Scientist: The target is the UV-damaged DNA-binding protein rad7 from an unclassified Coemansia.

Target sequence: MAAFFARRNGFTRVDLGRCYMLTDNAVQELVRHSGATLRHLSLNSVDDSLTQNGLLALAGQMFEQCVGGKEPRLAEQTLGCVGLEVLDVSWVRSTTDNVLETVVSQCKRLASISVYGCGSVSAFAPVRPGLKYVGRECDTL

Starting minibinder: MEEFEEDEIERRLRARNQDAVMEVLRRFLAEAASDDDDVEQELTIRPVGDGGIYVKYVRRRRRR

All structures and binding effects here are computed estimates that experiments would have to confirm.

The binder's Glu40, on its second strand, lies against target Thr12 and forms a salt bridge with target Arg39. What does Glu40→Asp do?

Colleague: Predicted binding is about the same, so the starting design remains the current lead. The shorter side chain keeps the Thr12 contact but loses the salt bridge, which suggests that the bridge contributes little.

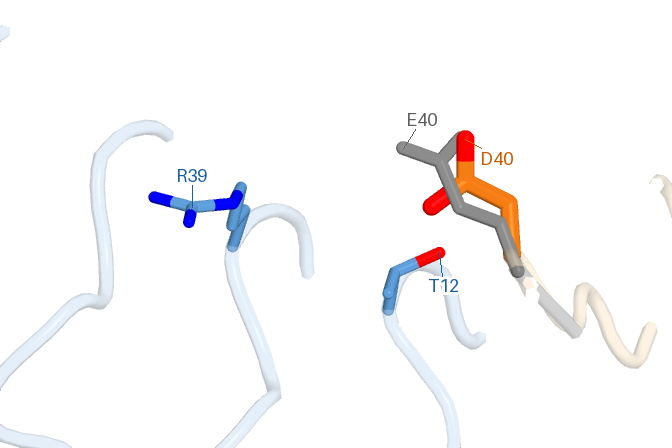
Glu40→Asp beside target Thr12 and Arg39, with the old side chain gray, the new one orange and target residues blue. Dashes in these pictures mark polar contacts in a single prediction; the text follows the consensus of the predictions, so the two can differ.

Scientist: And reversing that same charge with Glu40→Arg?

Colleague: Again, no real change is expected. Arginine still touches target Thr12, now with a like charge near target Arg39, so charge seems unimportant here. Glu40 stays.

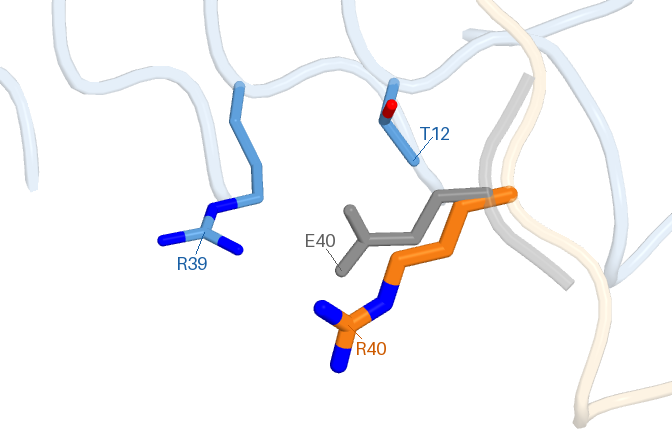
Glu40→Arg with target Thr12 and Arg39.

Scientist: What about Leu25→Ile/Leu43→Asp/Arg46→Ser? In the binder's helix, Leu25 grazes target Ala26. On the strand, Leu43 contacts target Phe11 and pairs its backbone with target Arg13 and Asp15. Binder Arg46 forms a salt bridge with target Asp15, beside Gly17 and Arg18.

Colleague: Predicted binding is far weaker, and the mutant is dropped. No reliable bound arrangement emerges. Putting a charge against Phe11 is a plausible cause, though the three mutations can't be separated.

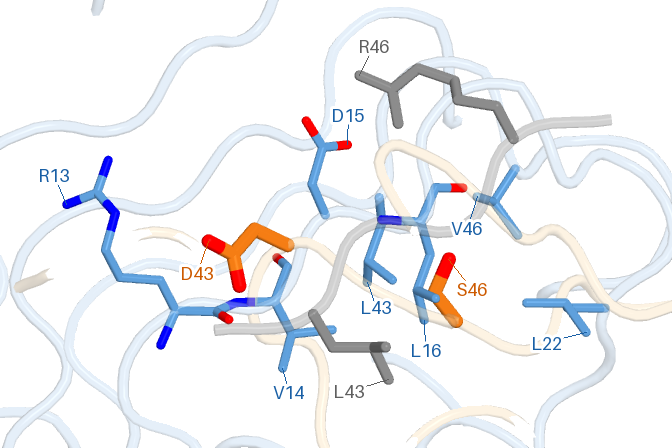
Leu43→Asp/Arg46→Ser laid onto the earlier design's pose, near target Arg13, Val14, Asp15 and Leu16.

Scientist: Leu29, in the binder's helix, sits against target Phe11, Leu30 and His33, with a backbone hydrogen bond to His33. How does Leu29→Ile fare?

Colleague: It is expected to make little difference, so leucine stays. Isoleucine trades Phe11 for target Glu29 and keeps the other contacts. A hydrophobic side chain of equal size apparently serves about as well.

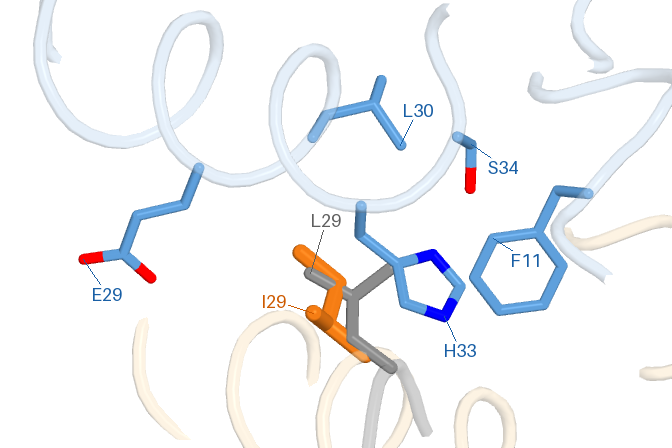
Leu29→Ile among target Phe11, Glu29, Leu30 and His33.

Scientist: Asp37, in a binder loop, forms a salt bridge with target Arg8. What happens with Asp37→Leu?

Colleague: That is expected to help, and the mutant becomes the current lead. Leucine gives up the bridge and rests against target Asn9. Nearby hydrogen bonds rearrange: the backbones of binder Ser34 and Val39 make new ones to Asn9, while earlier ones from binder Ser34 and Gln41 disappear. The loop may simply fit better this way.

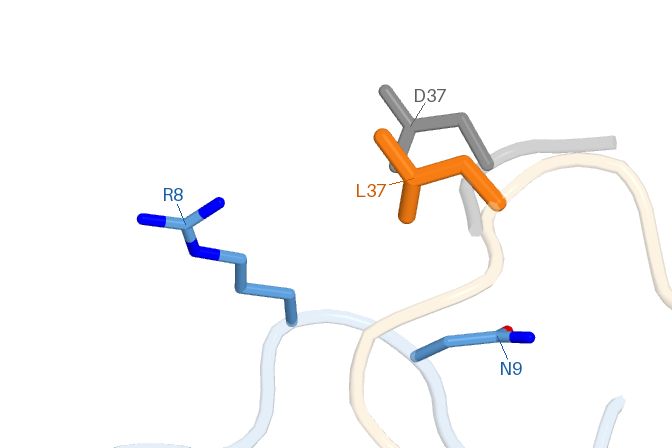
Asp37→Leu with target Arg8 and Asn9.

Scientist: On the binder's strand, Ile45 pairs its backbone with target Asp15 and touches target Leu16 and Cys19. What does Ile45→Tyr give?

Colleague: Much weaker predicted binding, so it isn't kept. Tyrosine has the same partners, so the contacts don't explain the loss. Its large, polar-tipped ring may suit this hydrophobic spot poorly.

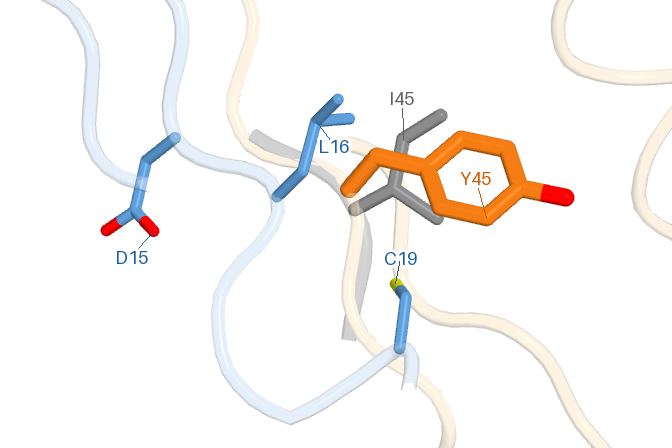
Ile45→Tyr with target Asp15, Leu16 and Cys19.

Scientist: Back at binder Leu29, against target Phe11, Leu30 and His33, what about Leu29→Val?

Colleague: It is expected to hurt, and the current lead stands. Valine still reaches Phe11 and His33 but loses Leu30 and the hydrogen bond to His33. Although binder Leu25 picks up Leu30, valine is probably too short to fill the site.

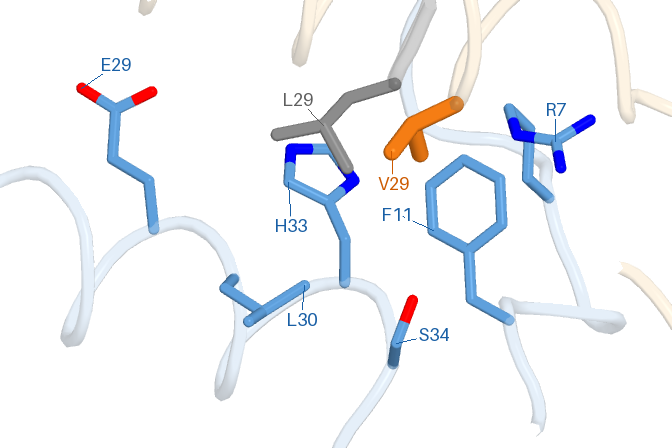
Leu29→Val among target Phe11, Glu29, Leu30 and His33.

Scientist: Ala33, near the end of the binder's helix, only brushes target Asn9. And Ala33→Val?

Colleague: Predicted binding is essentially unchanged, so alanine stays. Valine meets target Arg8, but touching such a flexible side chain may be worth little.

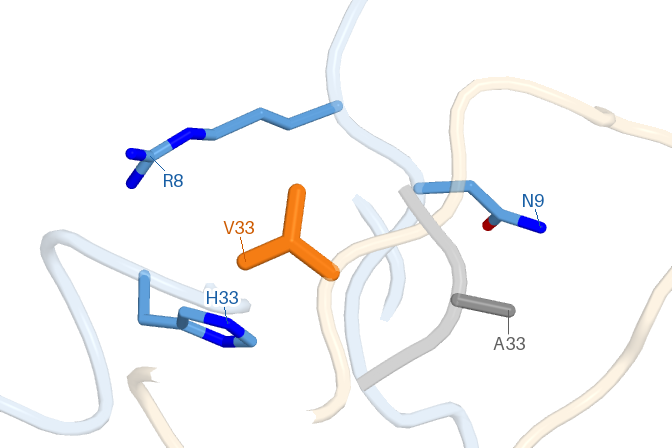
Ala33→Val near target Arg8, Asn9 and His33.

Scientist: Take Ala33→Leu/Asp36→Asn/Leu43→Gly. Binder Ala33 brushes target Asn9, and the backbone of loop residue Asp36 hydrogen-bonds to it. Binder Leu43 lies against target Phe11 and pairs with the target's strand.

Colleague: The combination is expected to hurt badly and is discarded. The binder can't be placed with confidence. Glycine removes a hydrophobic side chain and tends to destabilize strands, and both mutants lacking Leu43 fare poorly, but neither isolates that position.

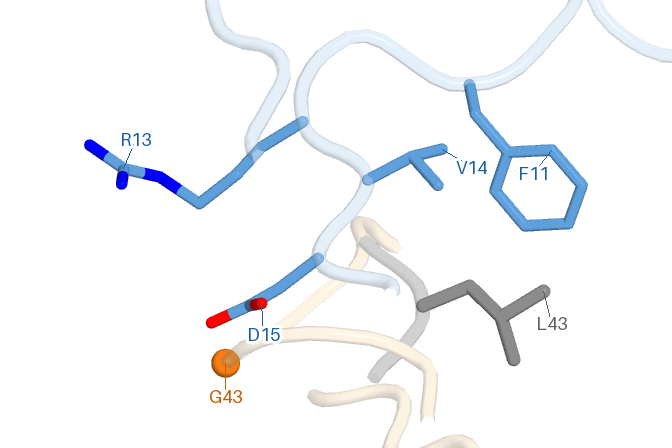
Leu43→Gly laid onto the earlier design's pose, with target Phe11, Arg13, Val14 and Asp15.

Scientist: In the current lead, helix residue Leu25 contacts target Ala26. What comes of Leu25→Trp?

Colleague: Predicted binding is weaker, so Leu25 remains. Tryptophan reaches target Val14, Leu16 and Leu30, yet binder Val21 loses target Leu22, and binder Met22 loses target Ala26. The bulky ring may wedge that part of the helix away.

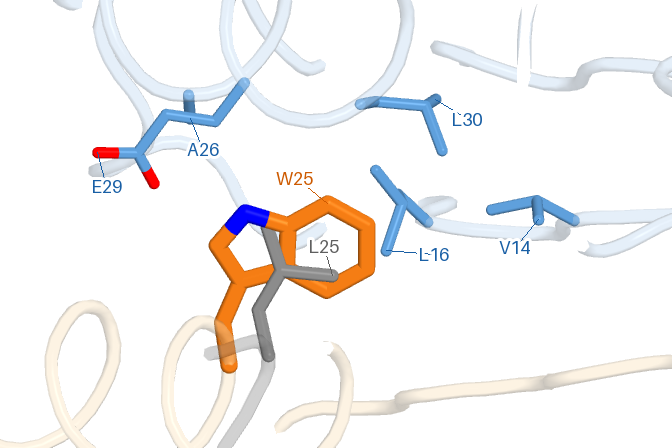
Leu25→Trp among target Val14, Leu16, Ala26 and Leu30.

Scientist: What about Leu29→Glu, where the binder's leucine meets target Phe11, Leu30 and His33?

Colleague: This mutant is set aside, with far weaker predicted binding. It yields no dependable complex. Burying a carboxylate in a largely hydrophobic patch, close to target Glu29, is probably costly.

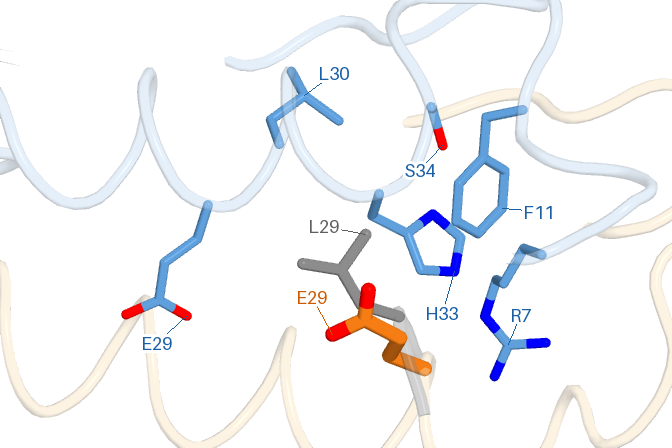
Leu29→Glu laid onto the earlier design's pose, among target Phe11, Glu29, Leu30 and His33.

Scientist: And Leu29→Met, in that same patch?

Colleague: Predicted binding is stronger, and Met29 joins Leu37 in the current lead. Methionine keeps all of leucine's contacts and adds target Glu29, against which binder Arg26 no longer packs. A long, flexible, nonpolar chain probably fills the site better than the branched ones, without glutamate's charge.

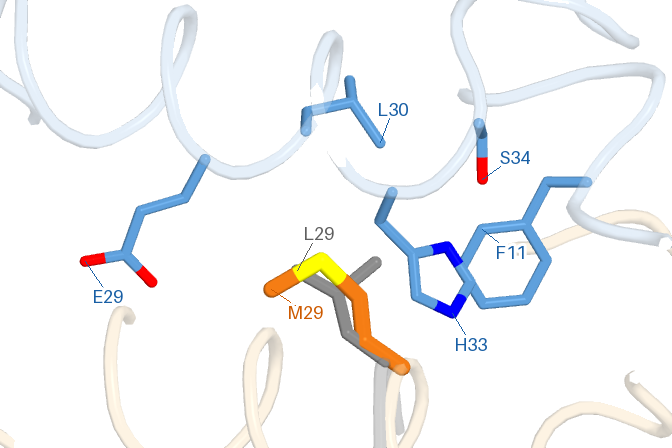
Leu29→Met among target Phe11, Glu29, Leu30 and His33.

Scientist: Consider Val21→Ile/Ala32→Val/Val39→Phe. In the binder's helix, Val21 touches target Cys19, Met21 and Leu22, while Ala32 touches target Phe11. In its loop, Val39 makes a backbone hydrogen bond to target Asn9.

Colleague: Together they are expected to hurt, and none is kept. Ile21 has the same partners, Val32 adds target Asn9, Gly10 and His33, and Phe39 makes no lasting contact. Binder Ser34 and Gln41 also lose hydrogen bonds to the target's loop. That disruption may outweigh the added packing, but no single mutation can be blamed.

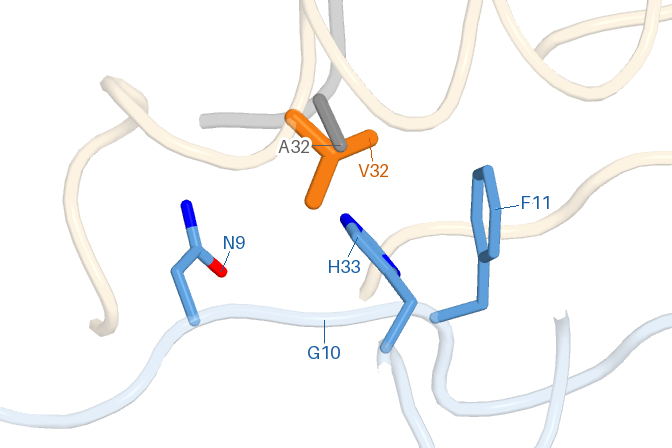
Ala32→Val with target Asn9, Gly10, Phe11 and His33.

Scientist: How about Gln18→Pro/Asp35→Glu/Ile45→Leu? Gln18, in the binder's helix, touches target Met21 and Leu22. Its loop residue Asp35 has no consistent partner, and its Ile45 contacts target Leu16 and Cys19 while pairing with Asp15.

Colleague: Predicted binding is stronger, so all three enter the current lead. Pro18 keeps Met21, Glu35 skims target Asn9, and Leu45 keeps Asp15 and Leu16 but leaves Cys19. Binder Ala32 gains target Gly10, and binder Ala33 and Leu37 gain target Arg8, while some other contacts go. A closer fit to that target loop could explain the result, though the credit belongs to the set.

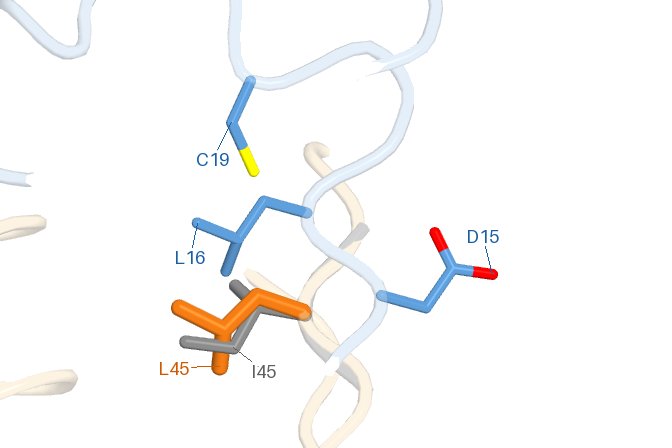
Ile45→Leu with target Asp15, Leu16 and Cys19.

Scientist: Binder Asp36 hydrogen-bonds to target Asn9 through its backbone. What does Asp36→Pro do?

Colleague: Predicted binding holds about level, and Asp36 stays. Proline preserves that bond, which suggests the side chain matters little. Binder Leu37 loses target Arg8, and binder Glu42 loses its salt bridge to target Arg13, at no evident cost.

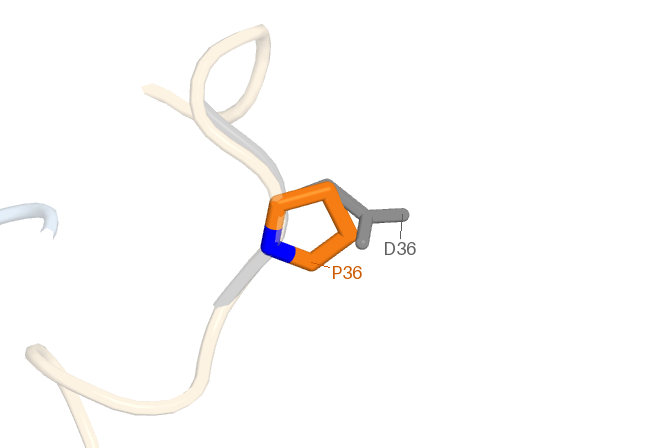
Asp36→Pro, with no target residue close enough to be drawn.

Scientist: Next door, binder Leu37 lies along target Arg7, Arg8 and Asn9. What does Leu37→Pro do?

Colleague: It is expected to hurt greatly, so leucine is retained. Proline makes only glancing contact with Asn9. Despite some gains elsewhere, binder Val39 loses its hydrogen bond to Asn9, and binder Ala32 loses target Gly10. Proline probably lacks leucine's reach and may also bend the loop unfavorably.

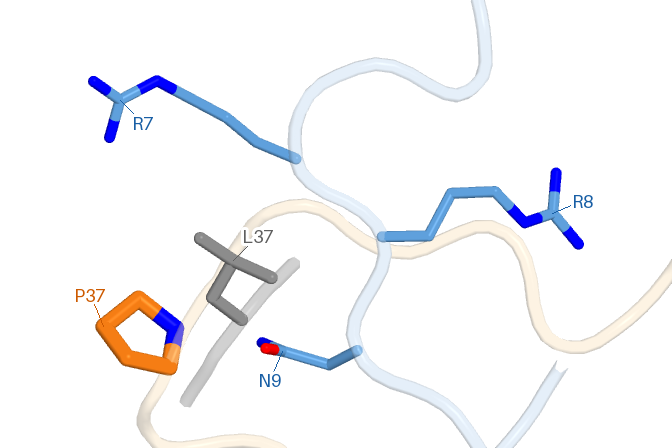
Leu37→Pro with target Arg7, Arg8 and Asn9.

Scientist: Which design comes out best overall?

Colleague: The one carrying Gln18→Pro/Leu29→Met/Asp35→Glu/Asp37→Leu/Ile45→Leu. Its predicted binding is far stronger than the starting design's, and its interface is modelled with confidence.

Final sequence: MEEFEEDEIERRLRARNPDAVMEVLRRFMAEAASEDLDVEQELTLRPVGDGGIYVKYVRRRRRR

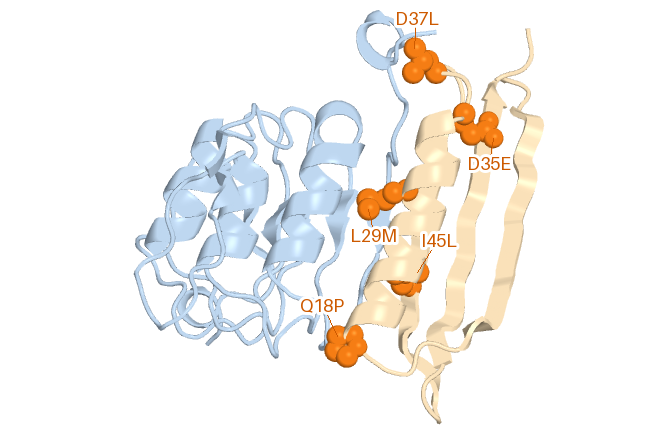
The final complex, with the target pale blue, the binder pale orange and side chains that differ from the start as orange spheres.

Scientist: So what does this target want from a binder?

Colleague: The predictions favor a strand that pairs with the target's backbone from Thr12 to Asp15, a helix that covers target Phe11, Met21, Leu22, Leu30 and His33, and a loop that follows target Arg7 to Asn9.

The clearest preferences are at binder positions 29 and 37. Position 29 favors a sizeable nonpolar side chain: methionine does best, leucine and isoleucine follow, valine is weaker and glutamate far weaker. At 37, leucine beats a salt-bridging aspartate. On the strand, the favored designs have leucine or isoleucine at 45 and keep Leu43 against target Phe11, though the evidence for Leu43 comes only from combined mutations.

The predictions argue against tryptophan at 25, tyrosine at 45 and proline at 37. Charge at 40, valine at 33 and proline at 36 make little difference, so neither an extra contact nor a salt bridge guarantees stronger predicted binding.